# Substitutions in a minibinder against a Mor transcription activator domain protein

The target is a Mor transcription activator domain-containing protein from the Brucella/Ochrobactrum group.

Target sequence: MRDESNSLITELIDLLGEDGLIQLADAHGGIRLYVPSPSNVGRSQLVDTLGFDIVNKLARRYGGDGFTVPLIRDMRARRDRDQGLSNAQIARRLGIREDAVEKIFNRSPVKYRPKKKDDRQIEMFPSE

Starting binder: SEELRRLLREIREGVARARELVARPASMEELREAIARLQELQRRIEEMIARGEISSKEKLDLETNLSYAVYLANKLERKLKKLEENQ

Predicted structure:
Amino acid sequence: MRDESNSLITELIDLLGEDGLIQLADAHGGIRLYVPSPSNVGRSQLVDTLGFDIVNKLARRYGGDGFTVPLIRDMRARRDRDQGLSNAQIARRLGIREDAVEKIFNRSPVKYRPKKKDDRQIEMFPSE
Amino acid sequence: SEELRRLLREIREGVARARELVARPASMEELREAIARLQELQRRIEEMIARGEISSKEKLDLETNLSYAVYLANKLERKLKKLEENQ
């Protein structure tokens, strides 16, 4: 039986890629997000935080609906560490204790079942 | 249809121009012209969608282009406003 949270995370990785999902979670993690319809993307304030490409992809799949953005603490912590942030800095960004960050790094990375590879996942509407 | 093809070509041209003006220094006149062009394209896209003589896929593509034109127009408007503040 699949965890509904795991199903959403897999969908979002397929739609946005890992980097896109991390950007989404960094900005809106744990928050109920209303997704604009495709015709309303350009007017949405979400483009200011996420850029046009991410919001457009969300709109084409979830337009007119909402979801709670997954926190994906493991993925975000590991990306932050790859960028050189200390455990204390990571803890502050994620809103968790420093020892919880240590526990993340002491265990194996959380893995999500990969979908079929799609190397056509390129940015169609680059940020300027 | 020929009308749709012409509209898509004009959208591509207007978008390319707008992206250029976002990326480089531009005069107030250049910005005003590009904004006006994007707004005209938005109106034409809305009219074609309202007529309903296009496929669901064509409609979704036009809606995406409409959103992108609005997005670019807003970026150019912000840039224009900054130039106006320096006068």
């Amino acid at each position: 039986m699949r965890d509904e949270s795991n199903s959403l995370i897999t969908e979002l990785i397929d739609l946005l890629g890992e980097d896109g999902l991390i950007q989404l979670a960094d900005a809106h993690g744990g928050i109920r997000l209303y997704v604009p319809s495709p015709s309303n993307v350009g007017r949405s304030q979400l483009v200011d935080t996420l850029g046009f490409d991410i919001v457009n992809k969300l709109a084409r799949r979830y337009g007119g609906d909402g979801f709670t953005v997954p926190l994906i603490r493991d993925m975000r912590a590991r990306r932050d560490r790859d960028q050189g942030l200390s455990n204390a800095q990571i803890a502050r960004r994620l809103g968790i204790r420093e020892d919880a960050v240590e526990k993340i790094f002491n265990r194996s990375p959380v893995k999500y079942r990969p979908k079929k590879k799609d190397d056509r996942q390129i940015e169609m509407f680059p940020s300027e | 249809s020929e009308e749709l093809r012409r509209l898509l070509r004009e959208i591509r041209e207007g978008v390319a121009r707008a992206r250029e003006l976002v990326a480089r220094p531009a005069s107030m006149e250049e910005l005003r012209e590009a904004i006006a062009r994007l707004q005209e394209l938005q109106r034409r896209i809305e009219e074609m969608i309202a007529r309903g003589e296009i496929s669901s896929k064509e409609k979704l593509d036009l809606e995406t282009n409409l959103s992108y034109a609005v997005y670019l127009a807003n970026k150019l408007e912000r840039k224009l406003k900054k130039l106006e503040e320096n006068q």

All structures and binding outcomes here are model predictions, and experiments might show something different.

## 1. V22A, E63S, Y71T

From what the model says, V22A, E63S and Y71T together likely diminish binding greatly relative to the starting binder, our first baseline. Originally, binder Y71 rests against target V47 and F52, binder E63 meets target S39, and binder V22 grazes target E128. The mutant cannot be placed reliably, plausibly because threonine is too short to cover the hydrophobic patch under the ring.

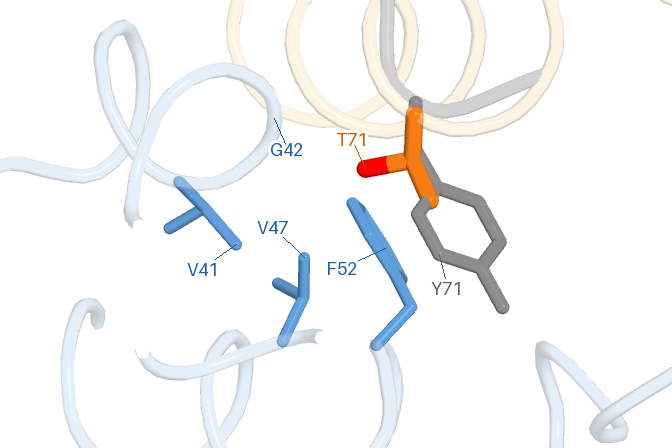
Y71T overlaid on the baseline pose, with the old side chain gray, the new one orange and target V41, G42, V47 and F52 blue. Throughout, dashed lines are the polar contacts of just the one model drawn; the discussion ignores those that don't recur across predictions.

## 2. L8R, E46K, T64S

With L8R, E46K and T64S, the binder is predicted to rank far above the baseline. Binder positions 8 and 46 make no lasting target contact. Like the threonine, binder S64 hydrogen-bonds to target R60 and touches target F125, but it also bonds to target N56. The backbone of binder L60 gains a hydrogen bond to target R60, while binder R78 loses its salt bridge to target D48.

Dropping the threonine methyl may let the helix settle closer, though this substitution is not tested alone. All three carry forward into the new baseline.

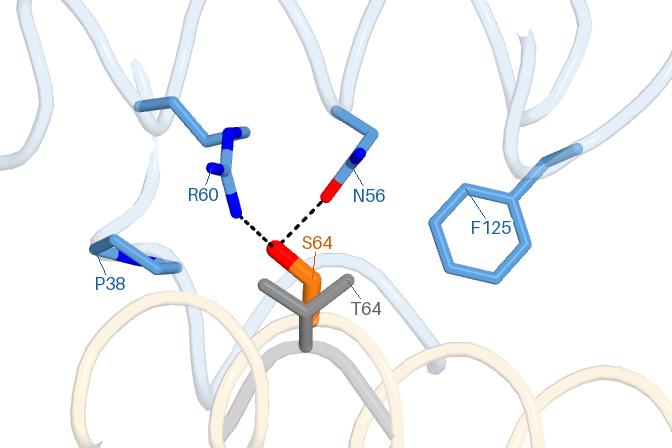
T64S beside target P38, N56, R60 and F125.

## 3. V15T, S67G

Against the target, the V15T, S67G mutant is predicted to perform better than the baseline. Binder position 15 has no stable contact either way. Binder S67, in the third helix, hydrogen-bonds to the target backbone at P38, S39, V41 and G42, whereas glycine only skims this surface.

In exchange, binder L66 meets target S39, binder V22 meets target E128, and binder K57 no longer sits near the like-charged target R60. A close fit may matter more here than serine's hydrogen bonds. Both substitutions join the baseline.

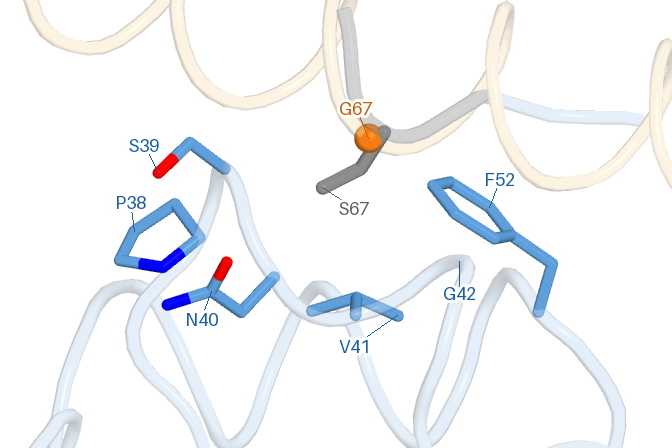
S67G facing target P38 through G42 and F52.

## 4. V22H, N65W, L72H

According to the prediction, V22H, N65W and L72H make the binder much worse at holding the target. Binder W65 now leans on target F125 and binder H72 hydrogen-bonds to target E128, both faint contacts before, while binder position 22 loses target E128. These contacts do not explain so large a drop.

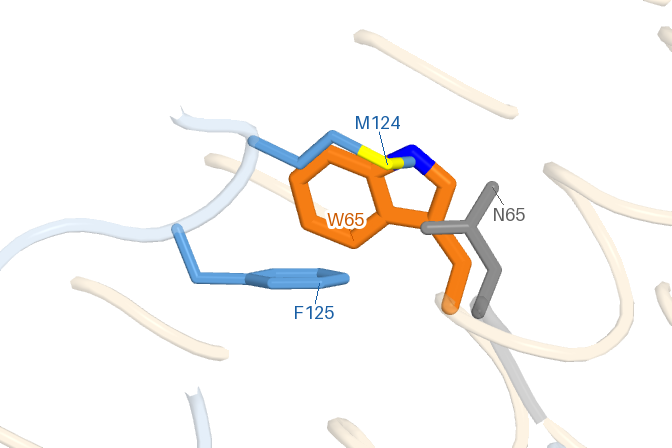
N65W beside target M124 and F125.

## 5. R19E, S64T, G67Y

The R19E, S64T, G67Y mutant is expected to bind far worse than the baseline. No dependable complex emerges. Tyrosine probably cannot fit where binder G67 skims the target, and binder T64 may forfeit the bond to target N56. Binder R19 has only a glancing contact with target P126 to lose.

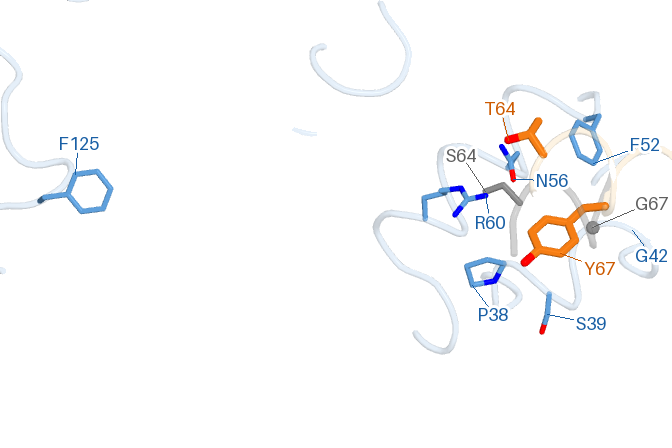
S64T and G67Y near target P38, F52, N56 and R60.

## 6. D61H, Y71L

As far as modelled binding goes, D61H with Y71L is highly detrimental. In the baseline, binder D61 forms a salt bridge with target R60, and binder Y71 covers target V47 and F52 while hydrogen-bonding to target E128. The mutant's placement is uncertain, but histidine lacks the negative charge and leucine lacks the reach and hydroxyl, so either could be responsible.

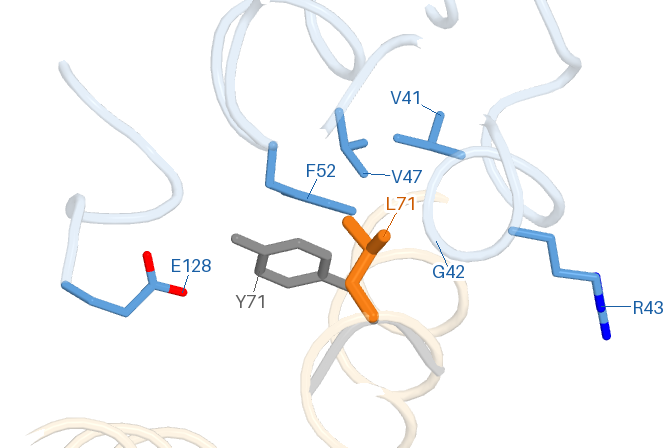
Y71L overlaid on the baseline pose near target V47, F52 and E128.

## 7. L66A, Y71E

The model suggests that L66A and Y71E sharply diminish binding. It finds no convincing arrangement. Alanine shortens binder L66, which touches target S39, while binder E71 would bring a presumably unwelcome negative charge to the target's hydrophobic V47 and F52 and acidic E128.

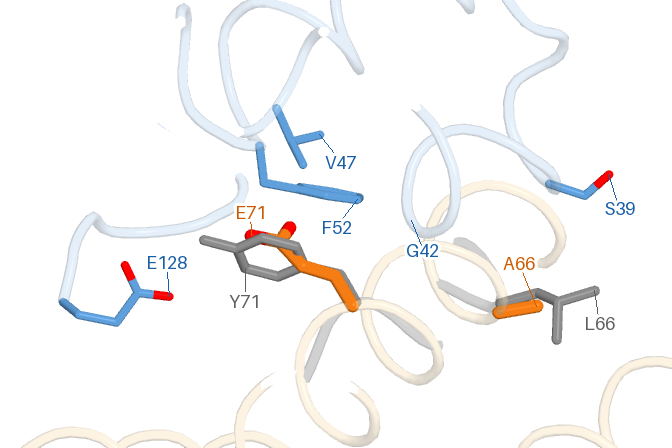
Y71E and L66A overlaid on the baseline pose near target S39, V47, F52 and E128.

## 8. S64T, G67S, V70T

With S64T, G67S and V70T, predicted binding falls far below the baseline. Binder S67 recovers hydrogen bonds to the target backbone, but binder T64 loses target N56, binder T70 loses target R43, and binder D61 loses its salt bridge to target R60. The restored bonds apparently cannot compensate.

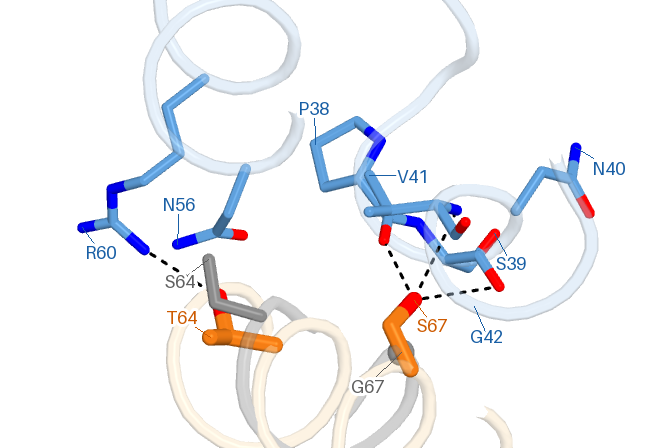
G67S and S64T near target P38 through G42, N56 and R60.

## 9. R19F, L60Y, S64W

The R19F, L60Y, S64W mutant is computed to perform far worse than the baseline. Binder L60 and S64 normally nestle against target R60, and binder R19 just brushes target P126. Large rings probably crowd the site around target R60, though there is no trustworthy structure to confirm it.

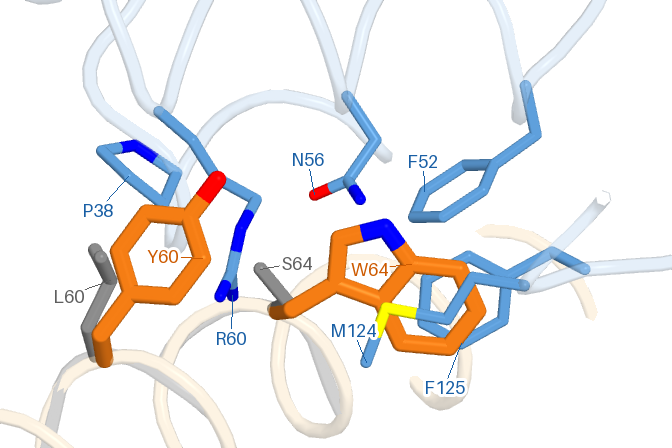
S64W and L60Y overlaid on the baseline pose near target P38, N56, R60 and F125.

## 10. S64Y, K75N

By the prediction, S64Y and K75N leave the binder much worse at holding the target. The binding geometry is unresolved. Tyrosine seems too long to reproduce the bonds from binder S64 to target N56 and R60, and neutral asparagine cannot keep the salt bridge from binder K75 to target E128.

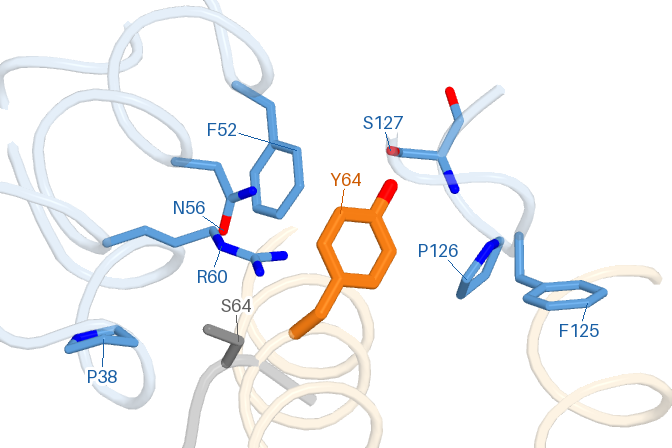
S64Y near target F52, N56, R60 and F125.

## 11. L60W, Y71F, K75N

The L60W, Y71F, K75N mutant probably binds far worse, the model indicates. It has no reliable bound position. Binder F71 keeps a ring, but the hydroxyl and the lysine charge that engage target E128 both disappear. Binder W60 may also crowd target P38 and R60, so the hydroxyl's own worth remains unknown.

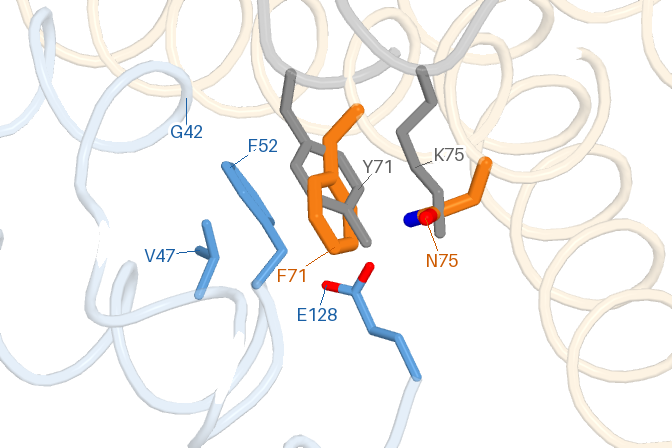
Y71F and K75N near target V47, F52 and E128.

## 12. S64T, G67S, K75L

For predicted binding, the combination of S64T, G67S and K75L is strongly detrimental. As in mutant 8, binder S67 regains bonds to the target backbone while binder T64 loses target N56. Binder L75 also gives up the salt bridge to target E128. The repeated pattern casts suspicion on the shared reversions.

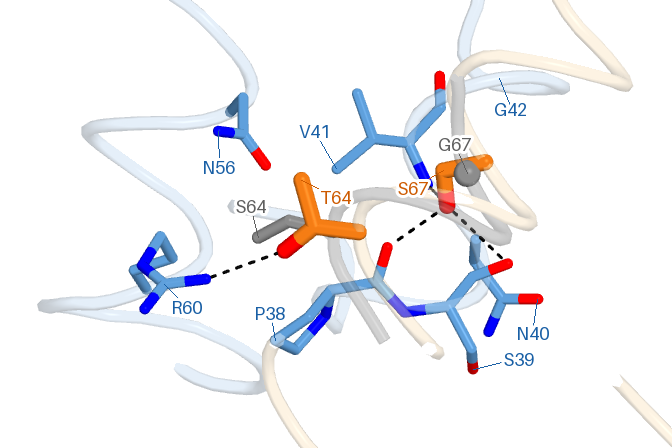
G67S and S64T beside target P38 through G42, N56 and R60.

## 13. E63K, Y68N

From what the model says, E63K and Y68N likely diminish binding. Binder K63 touches target S39 more fully than the glutamate does. Binder Y68 spans target F52 and F125, but asparagine reaches only the former, and binder Y71 loses its hydrogen bond to target E128. An aromatic ring seems better suited to these phenylalanines than a small amide.

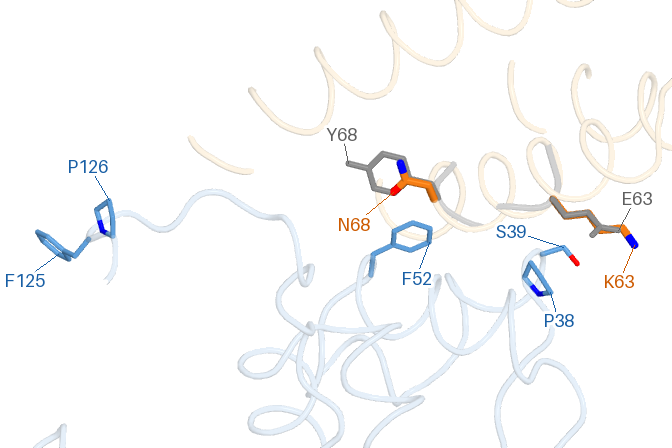
Y68N and E63K near target S39, F52 and F125.

## 14. S64A, N65S, V70A

With S64A, N65S and V70A, the binder is predicted to rank far below the baseline. No clear docking results. Binder A64 lacks the hydroxyl that bonds to target N56 and R60, and binder A70 offers less surface to target G42 and R43. Either may outweigh the change at binder N65, which only grazes target F125.

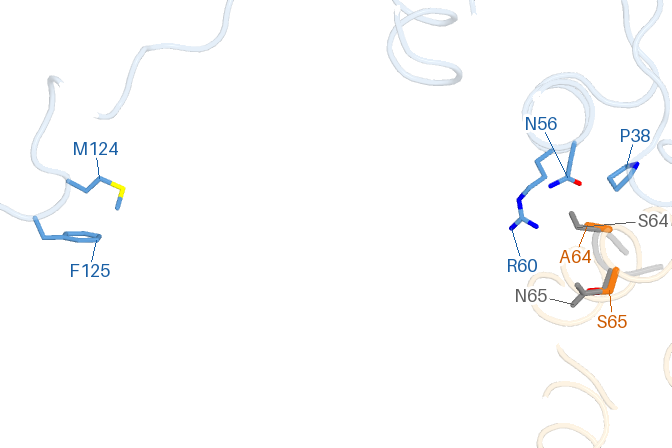
S64A and N65S near target N56, R60 and F125.

## 15. L60E, S64I, G67A

Against the target, the L60E, S64I, G67A mutant performs far worse than the baseline in the model. Binder E60 gains a salt bridge to target R60, but loses target P38, and binder D61 loses its own bridge. Binder I64 and A67 both press against target F52. This added nonpolar contact seems a poor trade for serine's hydrogen bonds.

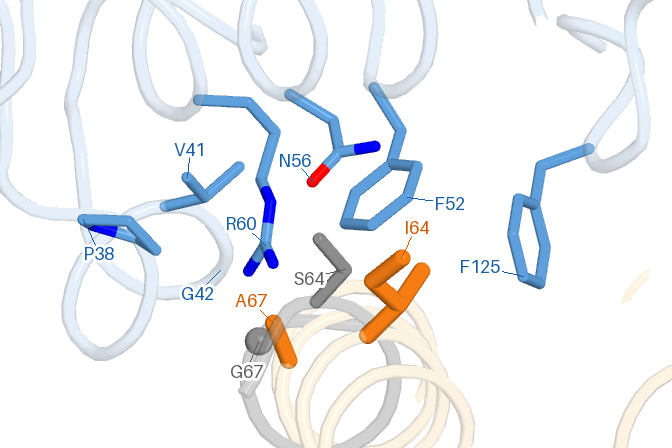
S64I and G67A near target F52, N56, R60 and F125.

## 16. S56P, S64V, V70H

According to the prediction, S56P, S64V and V70H greatly weaken the binder's hold. The complex is too uncertain to interpret. Binder S56 has no persistent contact, although proline could alter the start of its helix. Binder V64 has no hydroxyl for target N56 and R60, and binder H70 may fit poorly against target G42 and R43.

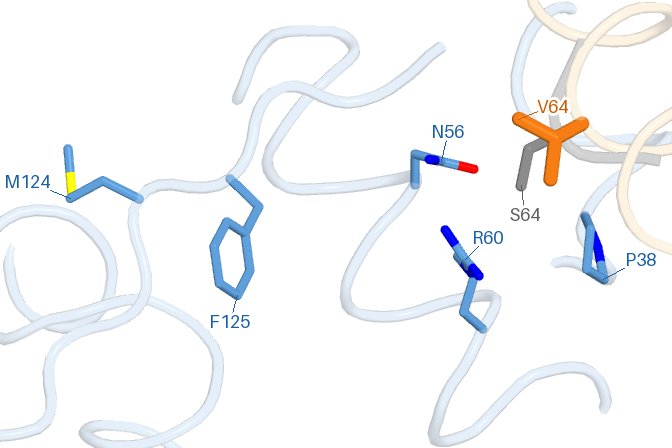
S64V beside target N56, R60 and F125.

## 17. L60E, S64I, V70Y

The L60E, S64I, V70Y mutant is expected to bind worse than the baseline. Binder E60 disengages, binder I64 touches target R60 without hydrogen bonding, and binder D61 loses its salt bridge. Binder Y70 keeps valine's contacts with target G42 and R43, while binder G67 and N74 gain bonds to the backbone of target G42. Retaining glycine, or adding tyrosine, may explain the milder decline than in mutant 15.

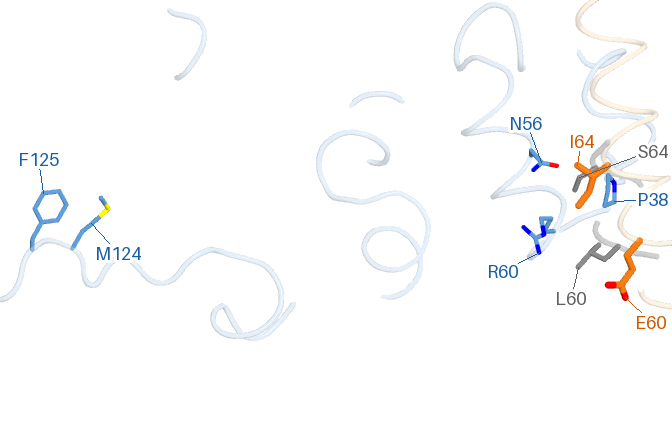
S64I and L60E near target P38, N56, R60 and F125.

## What this target wants from a binder

The best design is mutant 3, which carries L8R, V15T, E46K, T64S and S67G and is predicted to bind far better than the start.

Final binder: SEELRRLRREIREGTARARELVARPASMEELREAIARLQELQRRIKEMIARGEISSKEKLDLESNLGYAVYLANKLERKLKKLEENQ

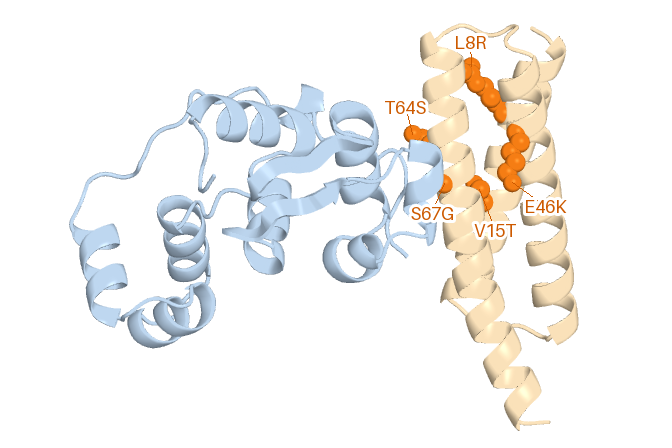
The final complex, with the target pale blue, the binder pale orange and side chains that differ from the start as orange spheres.

The predictions favor an interface carried by the binder's third helix, although substitutions come in groups, so individual preferences are inferred. At its center they favor small residues: serine at binder position 64, bonding to target N56 and R60, and glycine at binder position 67, close to the target backbone.

Around these, they favor hydrophobic and aromatic side chains. Binder L60 meets target P38, binder L66 meets target S39, and binder V70 meets target G42 and R43. Binder Y68 and Y71 together cover target V47, F52 and F125. Complementary charges flank this face: binder D61 pairs with target R60, and binder K75 with target E128, which binder Y71 and V22 also contact.

The predictions argue against enlarging binder positions 64 or 67, removing the hydroxyl at 64, putting large rings or glutamate at 60, replacing the tyrosines at 68 and 71, or neutralizing the flanking charges. Extra hydrogen bonds or contacts do not by themselves signal better predicted binding, so weigh each against what is lost elsewhere.